# Designing a minibinder against a Klebsiella DUF4222 protein

The surface covered by this binder centers on the N-terminal strand of the target, a DUF4222 domain-containing protein from Klebsiella. It extends to the loop after that strand, the end of a neighboring strand and one face of a helix. The binder has 81 residues.

Target sequence: MFKLIQRGQLFADCHGWLVLIHSCDTRTVRYWRQGRINTTSIDRFNNDFEPLSHEEAQQIKADLEQSEHIKKLRSQRAA

Starting binder: SSERLERLRELLRKVNKFSAKDQRELARILNEVAADKGYPPVVSPVDTKKGIVYYLIVDPERPELMRLIEKAIEEFIREKQ

The binder's second strand pairs with the target's Met1 to Ile5 through backbone hydrogen bonds, while its first two helices gather around the target's Phe2 and Leu4. All structures and outcomes here are computed, and none has been tested experimentally. Each trial makes substitutions in the parent sequence, meaning the best binder so far, and is compared with it.

## Trial 1

Is combining Leu5 to Lys, Leu12 to Tyr and Leu56 to Lys likely to harm binding?

Result: Yes, it is likely very harmful. In the parent sequence, binder Leu5 touches the target's Gln6, Leu12 covers its Phe2 and Leu4, and Leu56 also meets Leu4 from the paired strand. The variant cannot be placed reliably on the target. A charge at 56 may suit this nonpolar patch poorly, but any of the substitutions could contribute.

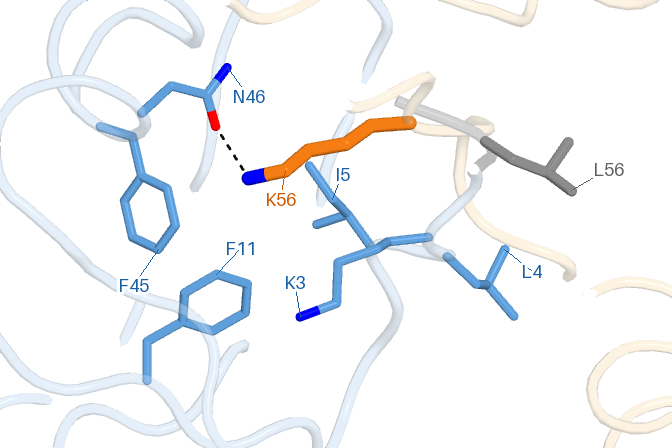
Leu56 to Lys near the target's Lys3, Leu4 and Ile5, with the old side chain gray, the new one orange and target residues blue. The close-ups each come from a single predicted structure, whose polar contacts are dashed; the text counts only contacts that most of the models share.

## Trial 2

Is Leu56 to Trp with Ile57 to Tyr a neutral change for binding?

Result: No, it is predicted to be detrimental. Binder Trp56 keeps the backbone hydrogen bonds but loses contact with the target's Leu4. Tyr57 leaves the target's Asp25 and Thr26 for Ile5, Gln6, Arg7, Ser23 and Cys24. Binder Arg9 and Val58 also lose contacts, suggesting that one or both large rings disturb the fit.

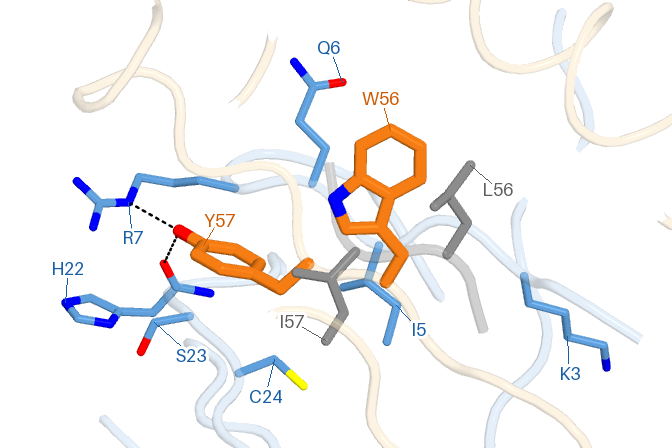
Leu56 to Trp and Ile57 to Tyr, with target residues including Ile5, Arg7 and Cys24.

## Trial 3

Would Ala27 to Lys, Tyr55 to Gly and Leu56 to Ala hurt how the binder sticks?

Result: Yes, they are predicted to hurt badly. Binder Ala27 originally touches the target's Phe2, while Tyr55 lies against its Lys3, Ile5 and Ile42 and hydrogen-bonds to Asn46. No dependable complex emerges for the variant. Stripping the strand's side chains, adding a flexible glycine and putting a charge beside the target's Phe2 are all plausible causes.

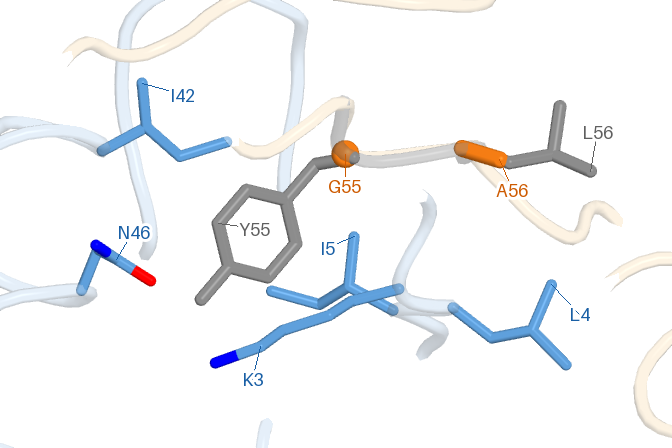
Tyr55 to Gly and Leu56 to Ala, laid onto the earlier design's pose near the target's Leu4, Ile42 and Asn46.

## Trial 4

With Glu6 to Gln, Leu12 to Arg and Tyr55 to Thr, does the binder gain or lose affinity?

Result: It loses predicted affinity. Binder Gln6 gives up a faint contact with the target's His54, while Arg12 stays against the target's Phe2 and Leu4 and adds a hydrogen bond to the Phe2 backbone. Thr55 still hydrogen-bonds to the target's Asn46 but no longer reaches Ile42. The missing ring may matter, though it is not tested alone.

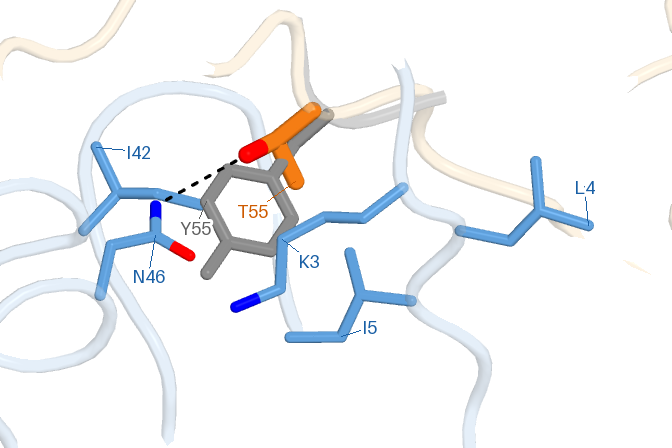
Tyr55 to Thr beside the target's Lys3, Ile5, Ile42 and Asn46.

## Trial 5

Is Ser44 to Ala likely to be harmful to binding?

Result: No, it is likely beneficial. Binder Ser44, in the first strand, hydrogen-bonds to the backbone of the target's Thr26. Alanine gives up that bond but stays against Thr26 and touches the target's Ile42, while binder Ile57 gains contact with the target's Cys24. A small nonpolar group apparently fits better than a hydroxyl, which must shed water to be buried. This variant becomes the parent sequence.

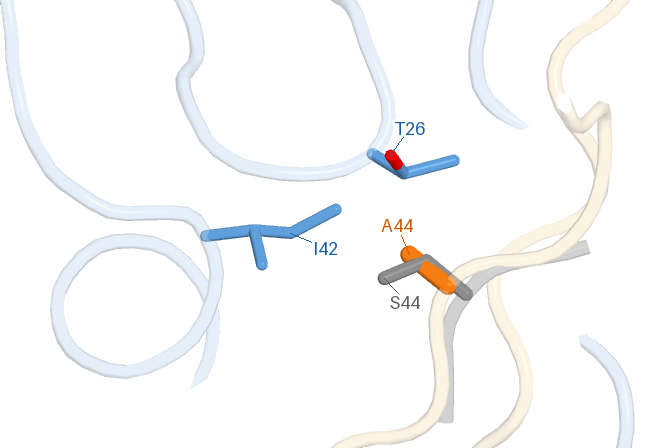
Ser44 to Ala beside the target's Thr26 and Ile42.

## Trial 6

Is Leu12 to Glu with Glu61 to Asp neutral as far as binding goes?

Result: No, the pair is predicted to be beneficial. Binder Glu12 still lies against the target's Phe2 and Leu4 and adds a hydrogen bond to the Leu4 backbone. In the loop after the binder's paired strand, the shorter Asp61 preserves a salt bridge to the target's Arg7, and Pro60 now touches the target's Gln6. The credit cannot be divided, and both substitutions are carried forward.

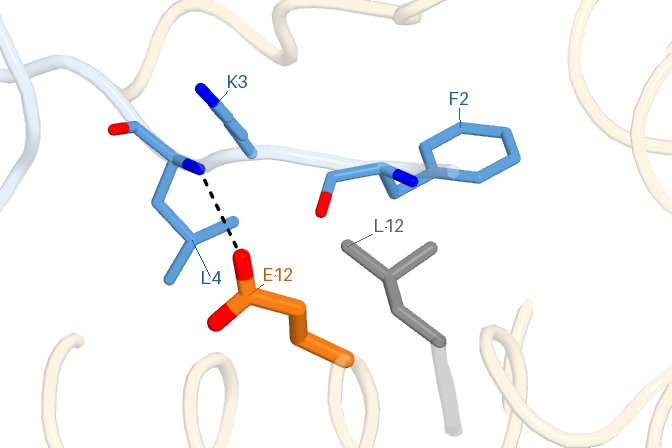
Leu12 to Glu beside the target's Phe2, Lys3 and Leu4.

## Trial 7

Would Val58 to Lys hurt the binder's hold on the target?

Result: Yes, it is predicted to hurt. Binder residue 58, just past the paired strand, keeps its backbone hydrogen bond with the target's Ile5 and its contact with Gln6. However, lysine loses the target's Leu4, and binder Pro60 slips away from Gln6. The site seems to prefer a nonpolar side chain that covers that leucine.

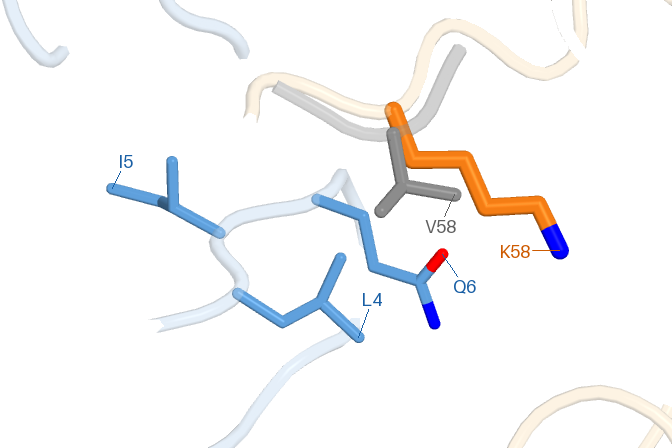
Val58 to Lys beside the target's Leu4, Ile5 and Gln6.

## Trial 8

Does Glu6 to Arg raise or lower affinity?

Result: Neither; predicted affinity is about the same. Binder residue 6, in the first helix, has no lasting target contact with either charge. Nearby Arg9 gains a hydrogen bond to the target's His54 without evident benefit, and the parent sequence stays.

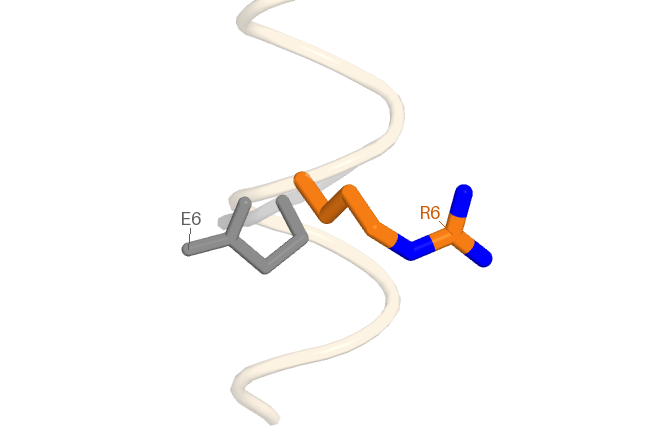
Glu6 to Arg, with no target residue close enough to be drawn.

## Trial 9

Is Glu12 to Met with Tyr55 to Phe likely to harm binding?

Result: Yes, it is likely harmful. Both binder side chains keep their packing partners, but Met12 loses the hydrogen bond to the target's Leu4 backbone, and Phe55 lacks the hydroxyl to bond with the target's Asn46. Either loss could be responsible.

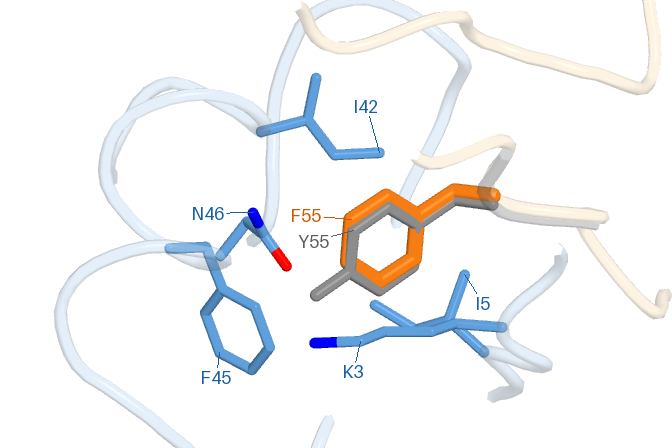
Tyr55 to Phe among the target's Lys3, Ile5, Ile42, Phe45 and Asn46.

## Trial 10

Is Ile57 to Lys a neutral change?

Result: No, it is predicted to be severely detrimental. Binder Ile57 rests against the target's Cys24, Asp25 and Thr26, whereas lysine retains only Cys24. Despite the nearby aspartate, no salt bridge forms. Since tyrosine also abandons this spot, isoleucine's compact, branched shape is probably what fits.

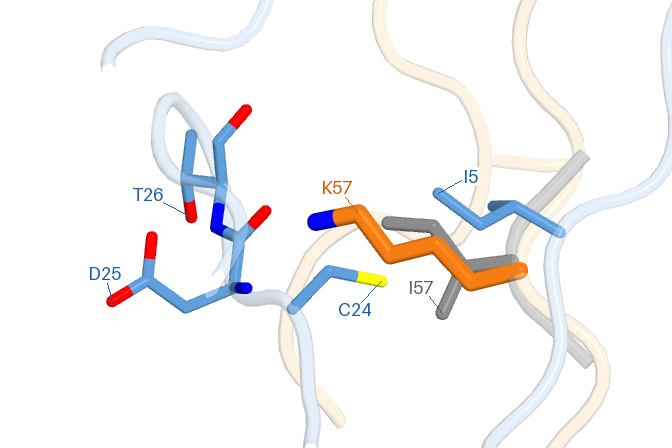
Ile57 to Lys near the target's Ile5, Cys24, Asp25 and Thr26.

## Trial 11

Would Arg9 to Tyr hurt how the binder sticks?

Result: No, it likely has no real effect. Binder Tyr9 touches the target's Leu4 as arginine does and adds a hydrogen bond to the target's Gln9. An arginine stem and an aromatic ring seem to cover the leucine comparably, and Arg9 is kept.

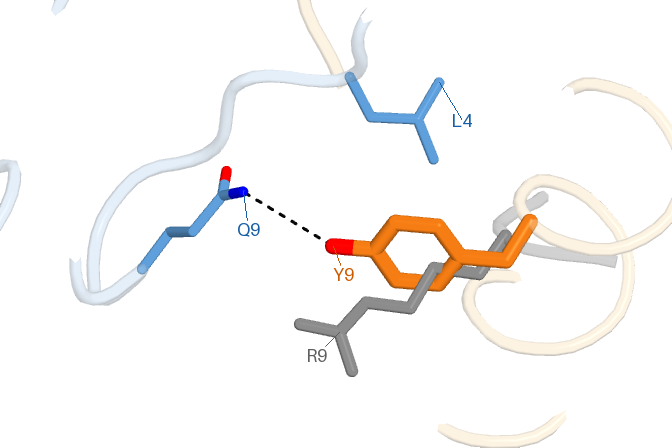
Arg9 to Tyr beside the target's Leu4 and Gln9.

## Trial 12

Does the Glu12 to Asp variant gain or lose affinity?

Result: Neither; modelled affinity is essentially unchanged. Binder Asp12 still touches the target's Phe2 and Leu4 but loses the backbone hydrogen bond, while binder Leu8 comes against Leu4. That bond therefore looks dispensable, which casts some suspicion on Phe55 in trial 9. Glu12 stays.

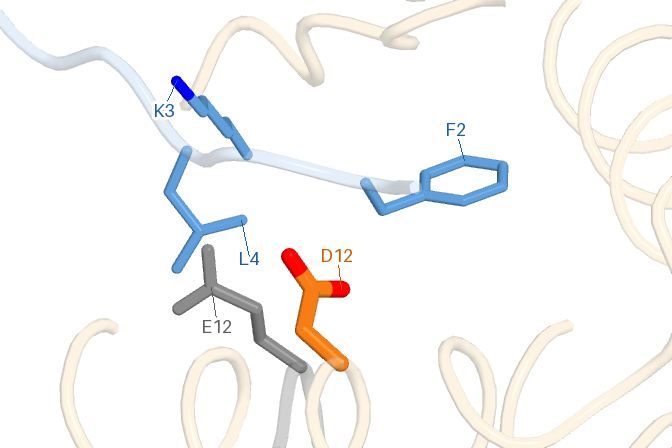
Glu12 to Asp beside the target's Phe2, Lys3 and Leu4.

## Trial 13

Is Val58 to Met with Pro60 to Met likely to be harmful?

Result: No, it is likely neutral. Unlike lysine, binder Met58 maintains contact with the target's Leu4, and it also lies against Ile5. Met60 only grazes the target's Gln6, where proline meets both Gln6 and Arg7, and binder Arg9 leaves the target's Leu4. Gains and losses may cancel, and neither substitution is kept.

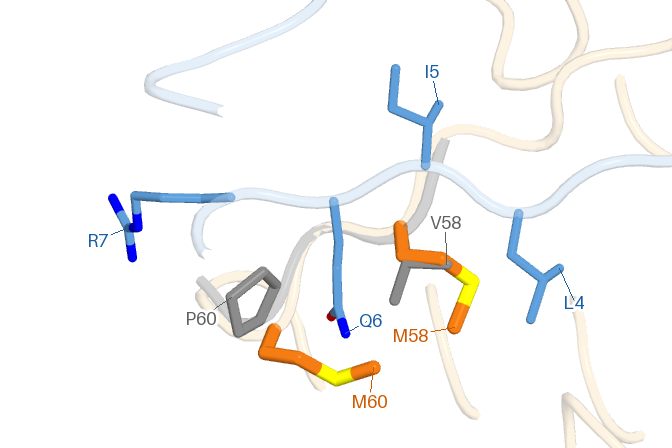
Val58 to Met and Pro60 to Met along the target's Leu4, Ile5, Gln6 and Arg7.

## Trial 14

Are Arg9 to Trp, Val53 to Tyr and Leu56 to Glu neutral when combined?

Result: No, they are predicted to be highly detrimental. In the parent sequence, binder Arg9 and Leu56 contact the target's Leu4, and Val53 rests against its Lys3. The variant's position on the target is too uncertain to read contacts from. A carboxylate at 56 beside the target's leucine is a reasonable suspect, as is the added bulk at 9 and 53.

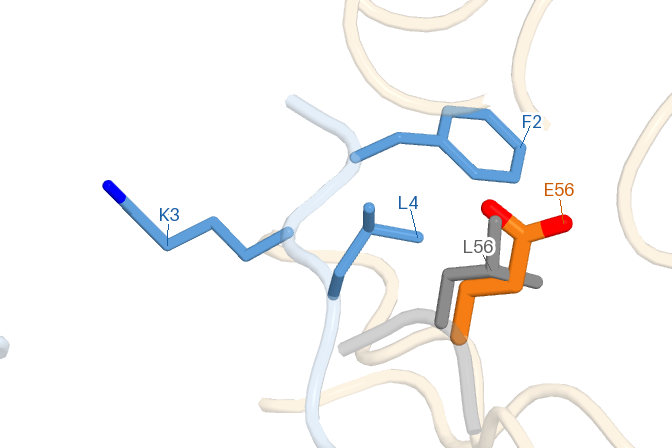
Leu56 to Glu near the target's Phe2, Lys3 and Leu4.

## Trial 15

Would Ser2 to Ala, Leu5 to Thr and Asn31 to Arg hurt binding?

Result: No, they should actually help, according to the prediction. Binder Leu5 by now only brushes the target's Leu4 and Gln6, whereas Thr5 hydrogen-bonds to Gln6. Binder residues 2 and 31, both helical, make no steady contact before or after. Elsewhere, binder Pro41 gains the target's Thr26, while Val43 and Pro60 lose the target's Phe2 and Gln6, respectively. Threonine offers the most direct explanation but is not isolated. All three substitutions enter the parent sequence.

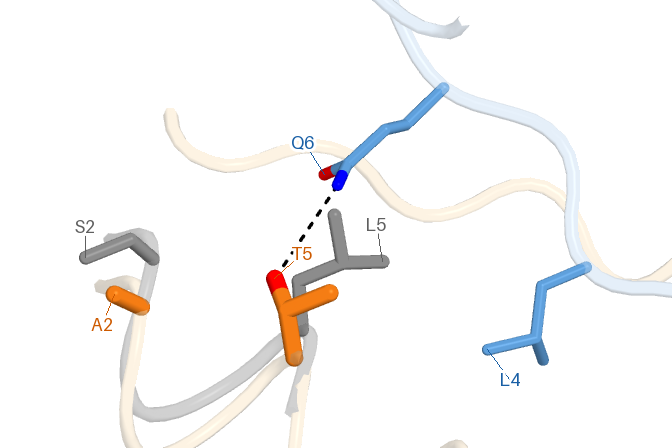
Leu5 to Thr and Ser2 to Ala, with the target's Leu4 and Gln6.

## Trial 16

With Val58 to Lys, Pro63 to Glu and Glu70 to Ala, does affinity rise or fall?

Result: Predicted affinity falls sharply. Binder Lys58 again loses the target's Leu4. Binder Glu12 shifts its packing from that leucine to the target's Lys3, although binder Leu8 moves against Leu4. Positions 63 and 70, in the binder's third helix, stay away from the target, so the contacts do not clearly explain why the loss exceeds that in trial 7.

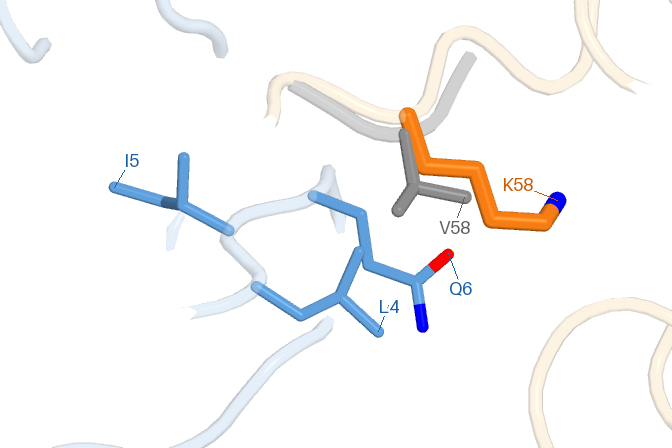
Val58 to Lys with the target's Leu4, Ile5 and Gln6.

## The best design and what the target favors

The best design comes from trial 15 and is predicted to bind far better than the start, with a confidently modelled interface. It carries Ser2 to Ala, Leu5 to Thr, Leu12 to Glu, Asn31 to Arg, Ser44 to Ala and Glu61 to Asp.

Final binder: SAERTERLRELERKVNKFSAKDQRELARILREVAADKGYPPVVAPVDTKKGIVYYLIVDPDRPELMRLIEKAIEEFIREKQ

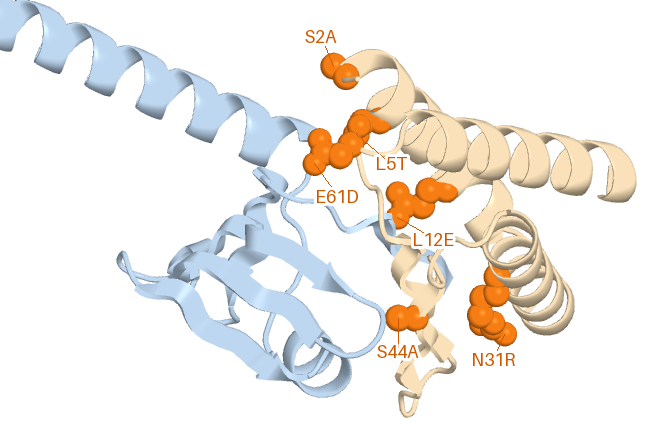
The final complex, with the target pale blue, the binder pale orange and the side chains that differ from the start as orange spheres.

The predictions favor a binder strand that pairs with the target's N-terminal strand, with backbone hydrogen bonds from Ile52, Tyr54, Leu56 and Val58. Binder Val15, Asn16, Gln23, Leu26 and Tyr54 surround the target's Phe2, though none is varied here.

Binder position 55 appears to want tyrosine, whose ring reaches the target's Ile42 and whose hydroxyl can bond to Asn46. Leucine at 56 and a nonpolar residue at 58 cover the target's Leu4, while isoleucine at 57 and alanine at 44 fit against its Thr26. Around this core, the favored design has Thr5 for the target's Gln6, an acid at 61 for its Arg7, and an acid at 12 beside its strand. Binder positions 6 and 9 show some latitude.

The clearest thing to avoid is lysine at binder position 57 or 58, each predicted to weaken binding on its own. Replacing Tyr55 or Leu56 also accompanies a predicted loss every time, though always alongside other substitutions. On this surface, the predictions favor keeping the close fit along the paired strand over adding bulk or charge to it.